# Side-chain choices in a minibinder against a glyoxalase-family protein

The target was a glyoxalase/fosfomycin resistance/dioxygenase domain-containing protein from Paenibacillaceae, possibly a single domain of it. Its site comprised one face of a helix, neighbouring strands and nearby loops.

Target sequence: MINIFQRIDCNFIPVSSLNESTKWYIDVFGCSFVWKEEAGYVALNVSNEIEAGKSANAMLGHAMITLVESEDFNPLCFIKNGIKHPFMNFYTTDIERAHLLLIEKGVTVDPIVDEGNLKYFNFIELNGHHMGVCSF

Starting 72-residue binder: GDAEKAADMDELVELIVNQANASEKYTLEGKQDYRREQILFAMEFVGVSDELHEKYMGRLEEILAELAEAAQ

Predicted structure:
């Protein structure tokens, strides 16, 4: 049986200002442009590593972040054991550096949790969405 | 207007250049390709006039030349 989907193409993230949020994601996360649509969509690559012969539209299997301008949205999260849980989770090769950079950019960031084989922390991005970060 | 669009472009160019300057893994060609691709896209994102397009194409050439000079 061949699976009907080949990849997750992107995560849609509602934002109140496409201009402001696009600049923020580039500045804070280091995202890069992929495409835009006048109906209020901007697609960004999360990984900015550029090597000869690589497309900015990223490696096969890497999901984009697509910012969607919206007048009305709730913070993206869910409840687990009475606590708001992030809806998406980033991987980083250097979680201490990522943590420090987010703090320096004024992001609301939880302390790093070290479980030996896994380190992680959660944060709240510009539009109030809950996100996580891990390293292993 | 053009003044607001130029301000947006100046901000985006600075962000794109500073982001690429922090990369330790890129070859000179890779750093140049990234700046070219992203600044061209920034112009499309902002919706610059033909006049601003010419201005920022010139700025891009300066950025690429400065990068090549620094790599020597």
């Amino acid at each position: 049986m061949i699976n009907i989907f080949q990849r997750i193409d992107c995560n849609f993230i509602p934002v109140s200002s496409l201009n402001e949020s696009t600049k923020w994601y580039i500045d804070v996360f280091g995202c890069s442009f992929v495409w835009k649509e006048e109906a209020g969509y901007v697609a960004l690559n999360v990984s900015n590593e550029i090597e000869a012969g690589k497309s900015a539209n990223a490696m096969l299997g890497h999901a984009m972040i697509t910012l969607v301008e919206s007048e009305d949205f709730n913070p993206l999260c869910f409840i687990k054991n009475g606590i708001k849980h992030p809806f998406m989770n980033f991987y980083t090769t250097d979680i201490e550096r990522a943590h420090l950079l987010l703090i320096e950019k004024g992001v609301t960031v939880d302390p790093i949790v070290d479980e030996g084989n896994l380190k992680y922390f959660n944060f709240i991005e510009l539009n109030g969405h809950h996100m996580g970060v891990c390293s292993f | 207007g053009d003044a607001e669009k130029a301000a947006d472009m100046d901000e985006l160019v600075e962000l794109i250049v500073n982001q690429a300057n922090a990369s330790e893994k890129y070859t000179l060609e890779g750093k140049q390709d990234y700046r070219r691709e992203q600044i061209l896209f920034a112009m499309e994102f902002v919706g610059v006039s033909d006049e601003l397009h010419e201005k920022y194409m010139g700025r891009l050439e300066e950025i690429l030349a400065e990068l090549a000079e620094a790599a020597q």

The binder's first helix lay against target K23, I26 and D27, its second helix crossed the target strand from S32 to K36, and the loop between them approached target I50. All structures and binding effects were computed, and none was tested by experiment.

Each variant was made from, and compared with, the best design so far, called the incumbent. Residues belong to the binder unless labelled as the target's.

## The strand face and its edges

The first variant combined G30E, at a position without steady target contact, with F41M, where phenylalanine had covered target F33, V34, W35 and K36. It scored above the start and became the incumbent. Methionine kept only target F33 and W35, so a flexible hydrophobic chain seemed sufficient there, although the gain could have come from either substitution.

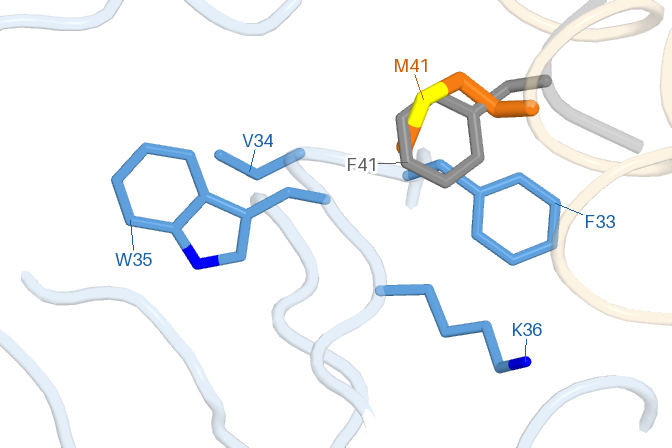
F41M beside target F33 to K36, with the old side chain gray, the new one orange and target residues blue. In every panel, a dashed line is a polar contact in that particular model; the text follows the consensus of the predictions, so the two can differ.

Next came Y26D, E37D and M41I. Y26 had grazed target E49, E37 had grazed target A56, and M41 had rested on target F33 and W35. Predicted affinity was lower. D26 reached target I50, but D37 had no steady partner and I41 lost target W35, perhaps because branched isoleucine lacks methionine's reach.

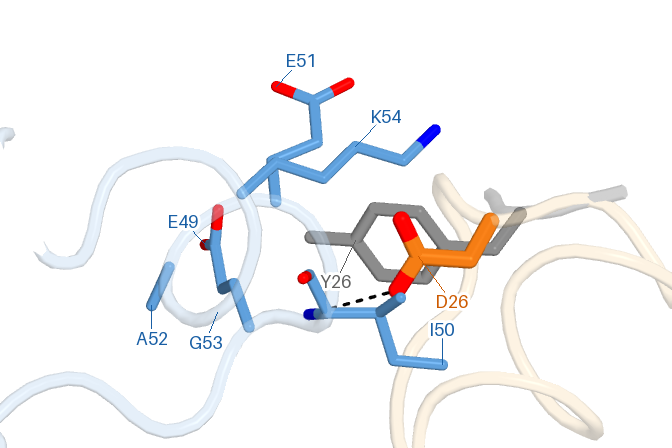
Y26D beside target residues E49 to K54.

Q19N shortened a side chain that had hydrogen-bonded to the backbone of target I26, G30 and C31, while R35V replaced one with no lasting contact. The modelled interface improved, and both were carried forward. N19 kept only the bond to target I26, V35 stayed unengaged, and Y34 gained a hydrogen bond to target S32. A small shift in seating may have helped, but the contacts did not clearly explain the gain.

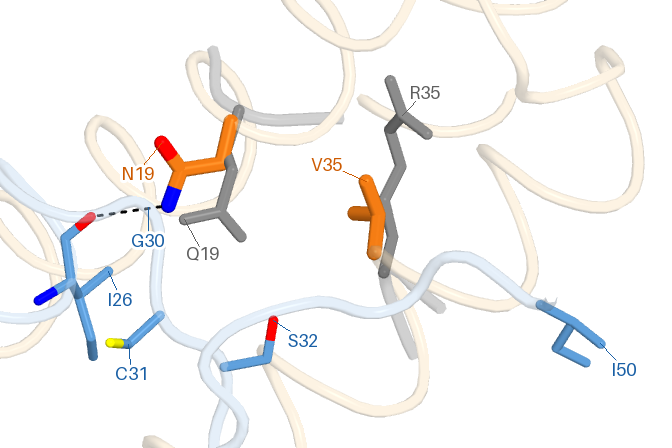
Q19N and R35V with target I26, G30, C31 and S32.

K25N changed a loop residue with no steady partner, and A42W enlarged one that had just reached target F33. The pair was predicted to be strongly deleterious, and the binder could not be placed with confidence. Tryptophan plausibly needed more room than the alanine's position offered.

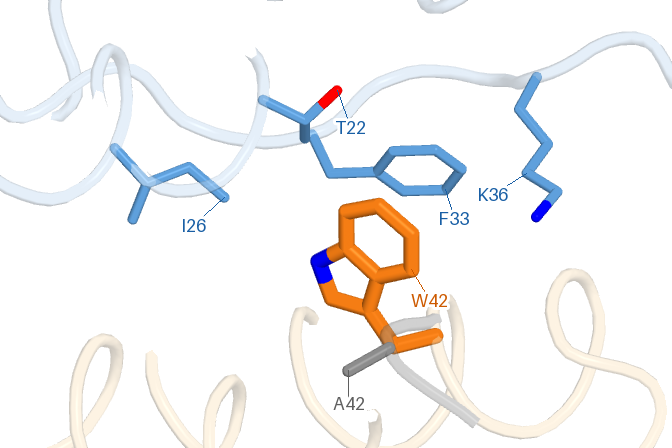
A42W near target T22, I26, F33 and K36.

## Between the target's helix and strands

K25Y altered the same free loop position, together with F45W, where phenylalanine had nestled among target L18, N19, T22, F33 and V42. This variant was inferior by the score. Y25 met target E51, W45 traded target L18 for E37, and D8 and L12 stopped packing against target K23. The larger ring may have nudged the first helix out of position.

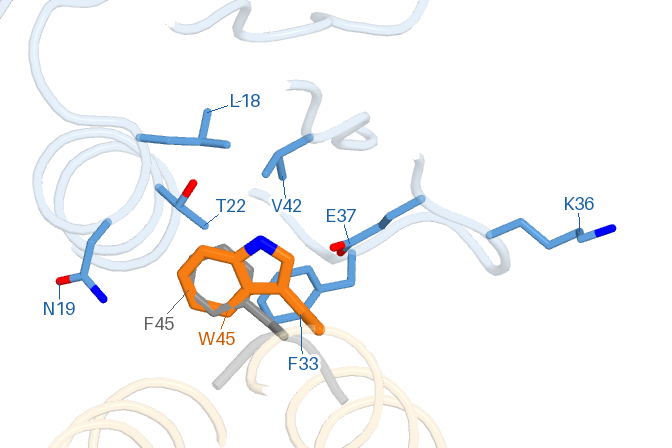
F45W among target L18, N19, T22, F33, E37 and V42.

D8Q, N19H and F45M were tried together. D8 had formed a salt bridge with target K23 and a hydrogen bond with target N19, the binder's N19 had bonded to the backbone of target I26, and F45 had spanned helix and strands. The variant scored far below the incumbent and had no reliable bound arrangement. Losing a charge, a small amide and an aromatic ring at once probably removed too much support.

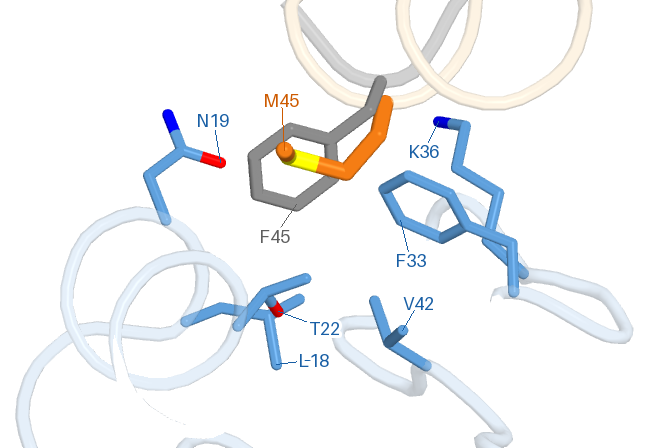
F45M among target L18, T22, F33 and V42.

## Along the target's loop

K25E and H53Y changed residues without steady contacts, while Y26F removed the hydroxyl from a side chain that had brushed target N48. The set was predicted to be neutral, and the incumbent stayed. E25 lightly touched target E49 and F26 lay against target A52, while Y34 lost its packing with target S32. These small exchanges may have cancelled out.

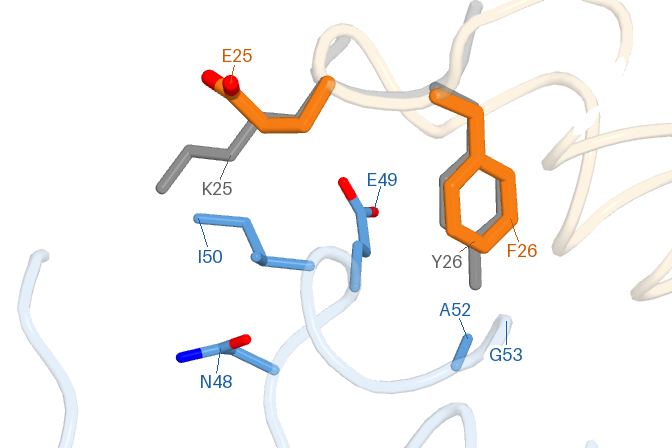
Y26F and K25E beside target N48, E49, I50 and A52.

K25P put proline at the unengaged loop position, and Y34F altered a ring that had both leaned on and hydrogen-bonded to target S32. The variant scored about level with the incumbent and was not kept. P25 remained free, while F34 lost the bond but added target N48 and I50. Extra packing possibly compensated for the hydroxyl, though contacts also shifted elsewhere.

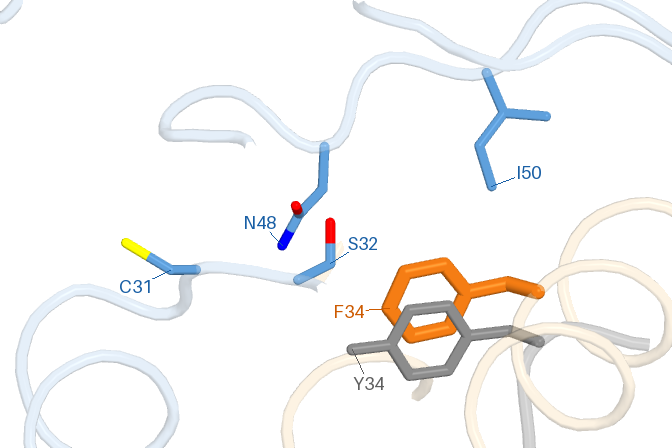
Y34F with target S32, N48 and I50.

## The target's helix and the adjacent strand

L15W replaced a leucine lying against target K23 and D27, and K55Y changed a third-helix residue with no stable contact. The modelled interface deteriorated. Y55 found no partner, and although W15 added target I26 and a hydrogen bond to target D27, E11 and L12 lost their packing against target K23. Tryptophan may have made its new contacts at its neighbours' expense.

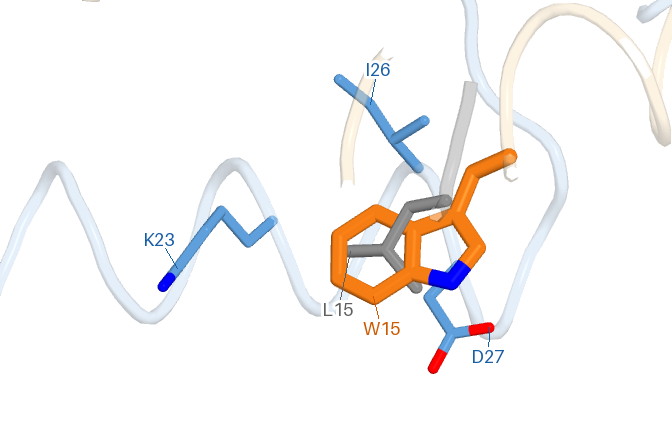
L15W against target K23, I26 and D27.

L12M, Y26R and A42S followed. L12 had rested on target K23, while Y26 and A42 had skimmed target N48 and F33, respectively. Predicted affinity was much lower. M12 added target F33, R26 bonded to the backbone of target N48, and S42 still skimmed target F33, but D8 lost its bond to target N19 and L15 left target K23. Those losses, or a polar serine in hydrophobic surroundings, might explain the drop.

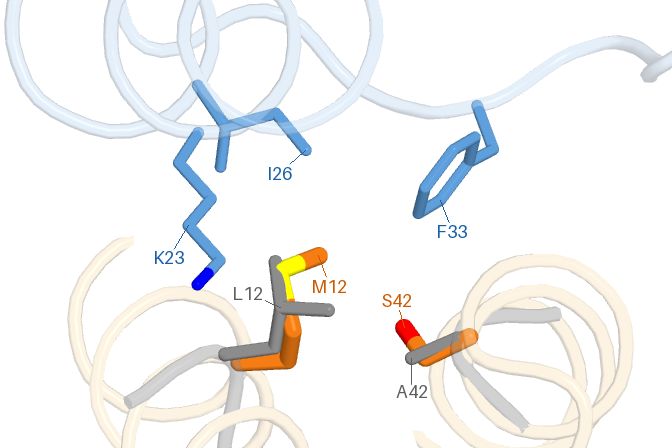
L12M and A42S near target K23, I26 and F33.

L12V shortened the leucine on target K23, and Q38E put a charge on a residue that had lain across target S32 and F33, hydrogen-bonding to the latter's backbone. The variant was far inferior by the score, with no dependable placement. Glutamate cannot donate a hydrogen bond as glutamine does, and its charge is costly to bury, making it a likely contributor.

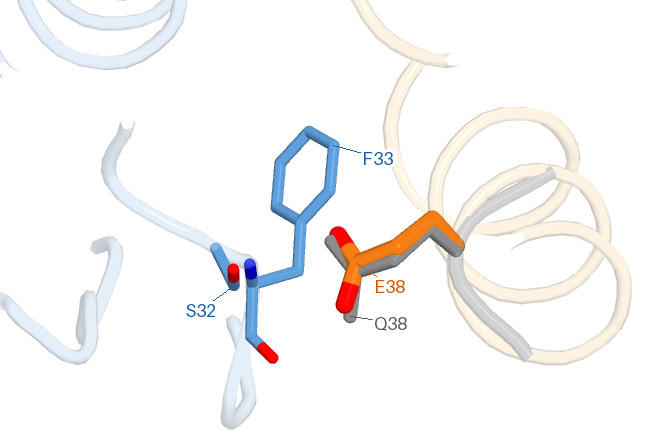
Q38E beside target S32 and F33, with the variant laid onto the earlier design's pose.

L15Y changed the leucine against target K23 and D27, while S23K and K25R changed loop residues lacking steady contacts. Predicted affinity was much higher, and all three entered the incumbent. Y15 kept the same partners, the binder's K23 grazed target S47, and R25 grazed target I50. Tyrosine, smaller than tryptophan and polar at its tip, may suit this charged patch, but such modest contact changes did not explain so large a gain or identify its source.

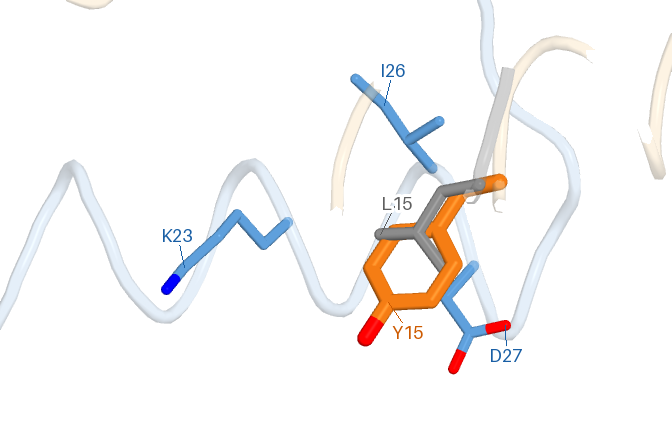
L15Y against target K23, I26 and D27.

## Around target F33

Q38L and F45S changed the glutamine bonded to the backbone of target F33 and the ring contacting target L18, N19, T22, F33, K36 and V42. The modelled interface deteriorated sharply, leaving the binder's position uncertain. Leucine has no side-chain hydrogen bond to offer, and serine probably left the hydrophobic hollow empty.

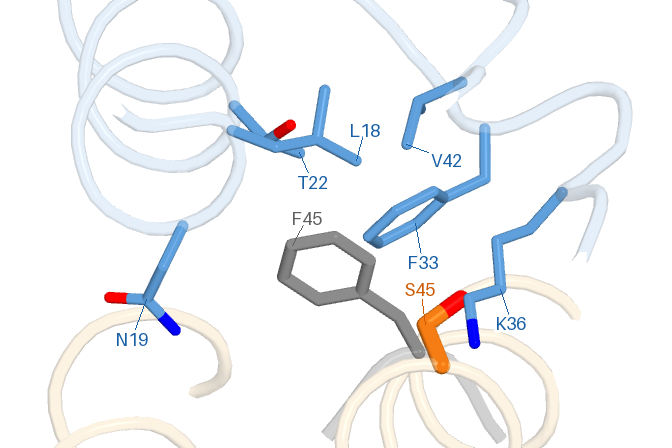
F45S among target L18, T22, F33 and V42, overlaid on the earlier design's pose.

D8L, R25F and M41W came next. D8 had engaged target N19 and K23, R25 had brushed target I50, and M41 had covered target F33 and W35. The set was predicted to be strongly deleterious and yielded no trustworthy complex. Leucine could not preserve the salt bridge, and tryptophan may have crowded a spot that had accommodated phenylalanine.

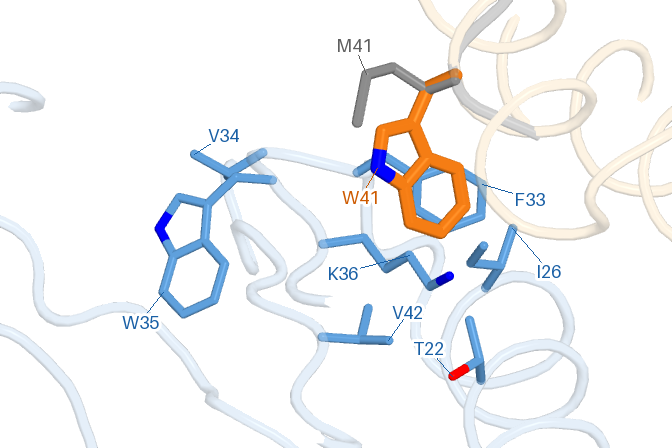
M41W near target F33 to K36, overlaid on the earlier design's pose.

L12V, Q38R and F45N replaced three residues that all touched target F33. This variant scored far below the incumbent, and its docking was unresolved. Shorter side chains at 12 and 45 likely uncovered the target's ring, while arginine brought length and charge where a neutral amide had fitted.

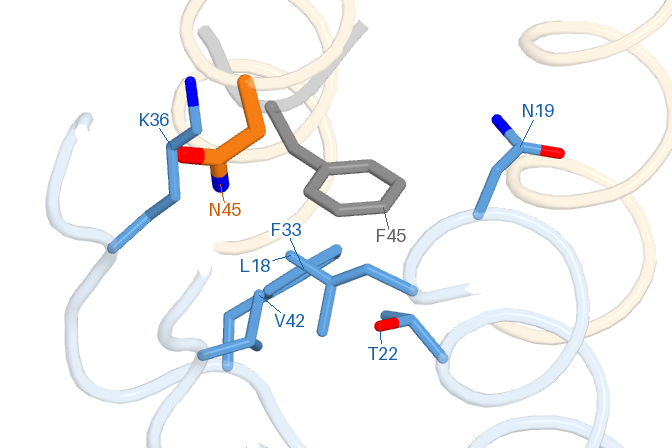
F45N among target L18, T22, F33 and V42, overlaid on the earlier design's pose.

Q38F and F45H placed rings at both the backbone-bonding position and the hollow beside target V42. Predicted affinity was far lower, and no convincing arrangement emerged. Phenylalanine could not supply glutamine's hydrogen bond, and histidine, though aromatic, was perhaps too small and polar for the hollow.

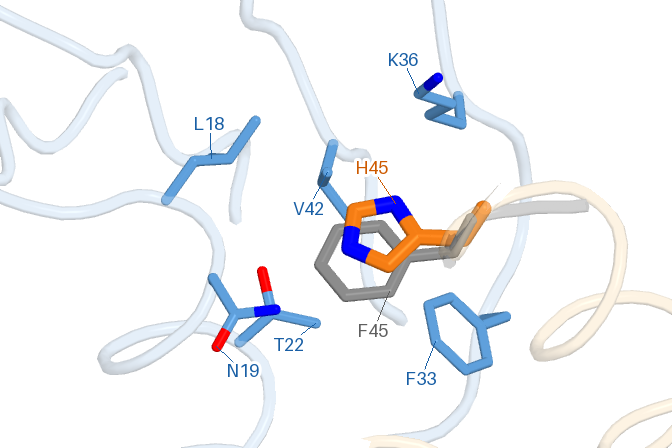
F45H among target L18, T22, F33 and V42, overlaid on the earlier design's pose.

R25D reversed a charge that had lightly touched target I50, and Q38L removed the amide lying on target S32 and F33. The pair was markedly inferior by the score and could not be reliably positioned. Because F45 was intact, this strengthened the case that Q38 mattered in itself, although an aspartate near target E49 and E51 might also have been repelled.

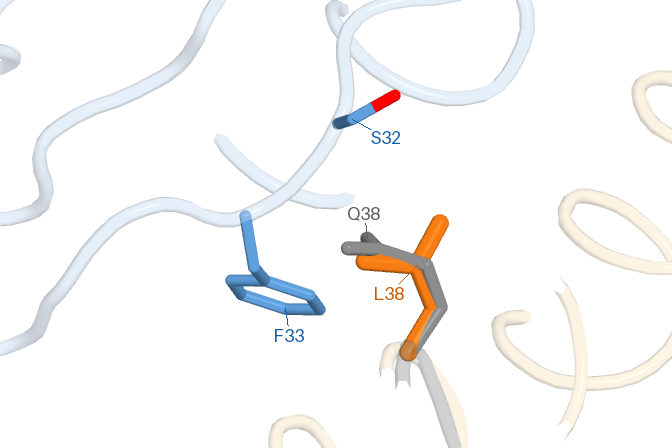
Q38L beside target S32 and F33, overlaid on the earlier design's pose.

D8I, L12V and F45V replaced the salt bridge to target K23, the leucine on target K23 and F33, and the ring in the hollow. The variant scored far below the incumbent, with no well-defined bound position. Isoleucine offered no charge, and the valines were probably too short to maintain the packing.

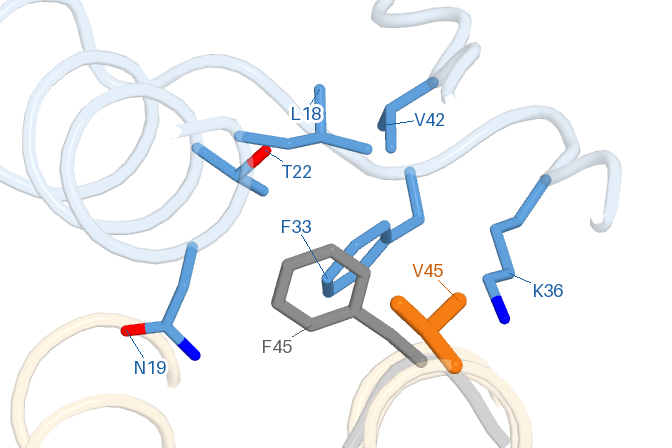
F45V among target L18, T22, F33 and V42, overlaid on the earlier design's pose.

## The interface as a whole

The best design carried L15Y, Q19N, S23K, K25R, G30E, R35V and F41M. It scored far above the start, and its interface was predicted with confidence.

Final sequence: GDAEKAADMDELVEYIVNNANAKERYTLEEKQDYVREQILMAMEFVGVSDELHEKYMGRLEEILAELAEAAQ

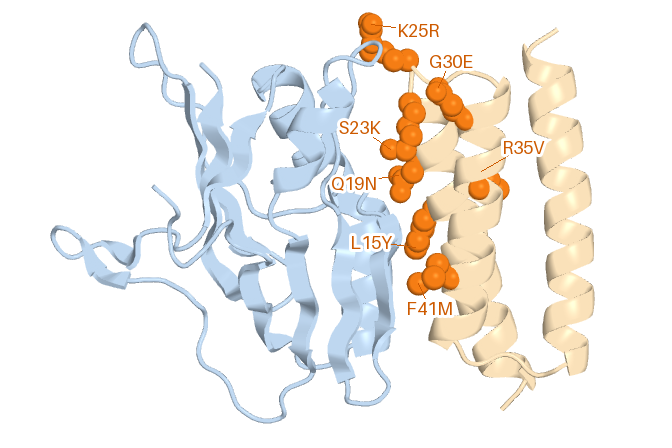
The final complex, with the target pale blue, the binder pale orange and side chains that differ from the start as orange spheres.

On the second helix, the predictions favored phenylalanine at 45 to fill the hollow between helix and strands, glutamine at 38 to bond to the backbone of target F33, flexible methionine at 41 and small alanine at 42. An aromatic ring at 34 covered target S32, with its hydroxyl apparently optional.

On the first helix, the favored design surrounded target K23 with acidic D8 and E11, hydrophobic L12 and aromatic Y15, while a short amide at 19 bonded to the backbone of target I26. The loop seemed more adaptable, and the best-scoring version had basic residues at 23 and 25, with Y26 against target I50.

Since substitutions always came in groups, these preferences remained inferences. The predictions argued against tryptophan at 15, 41, 42 or 45, against removing the charge at 8 or shortening L12, and most consistently against replacing Q38 or F45.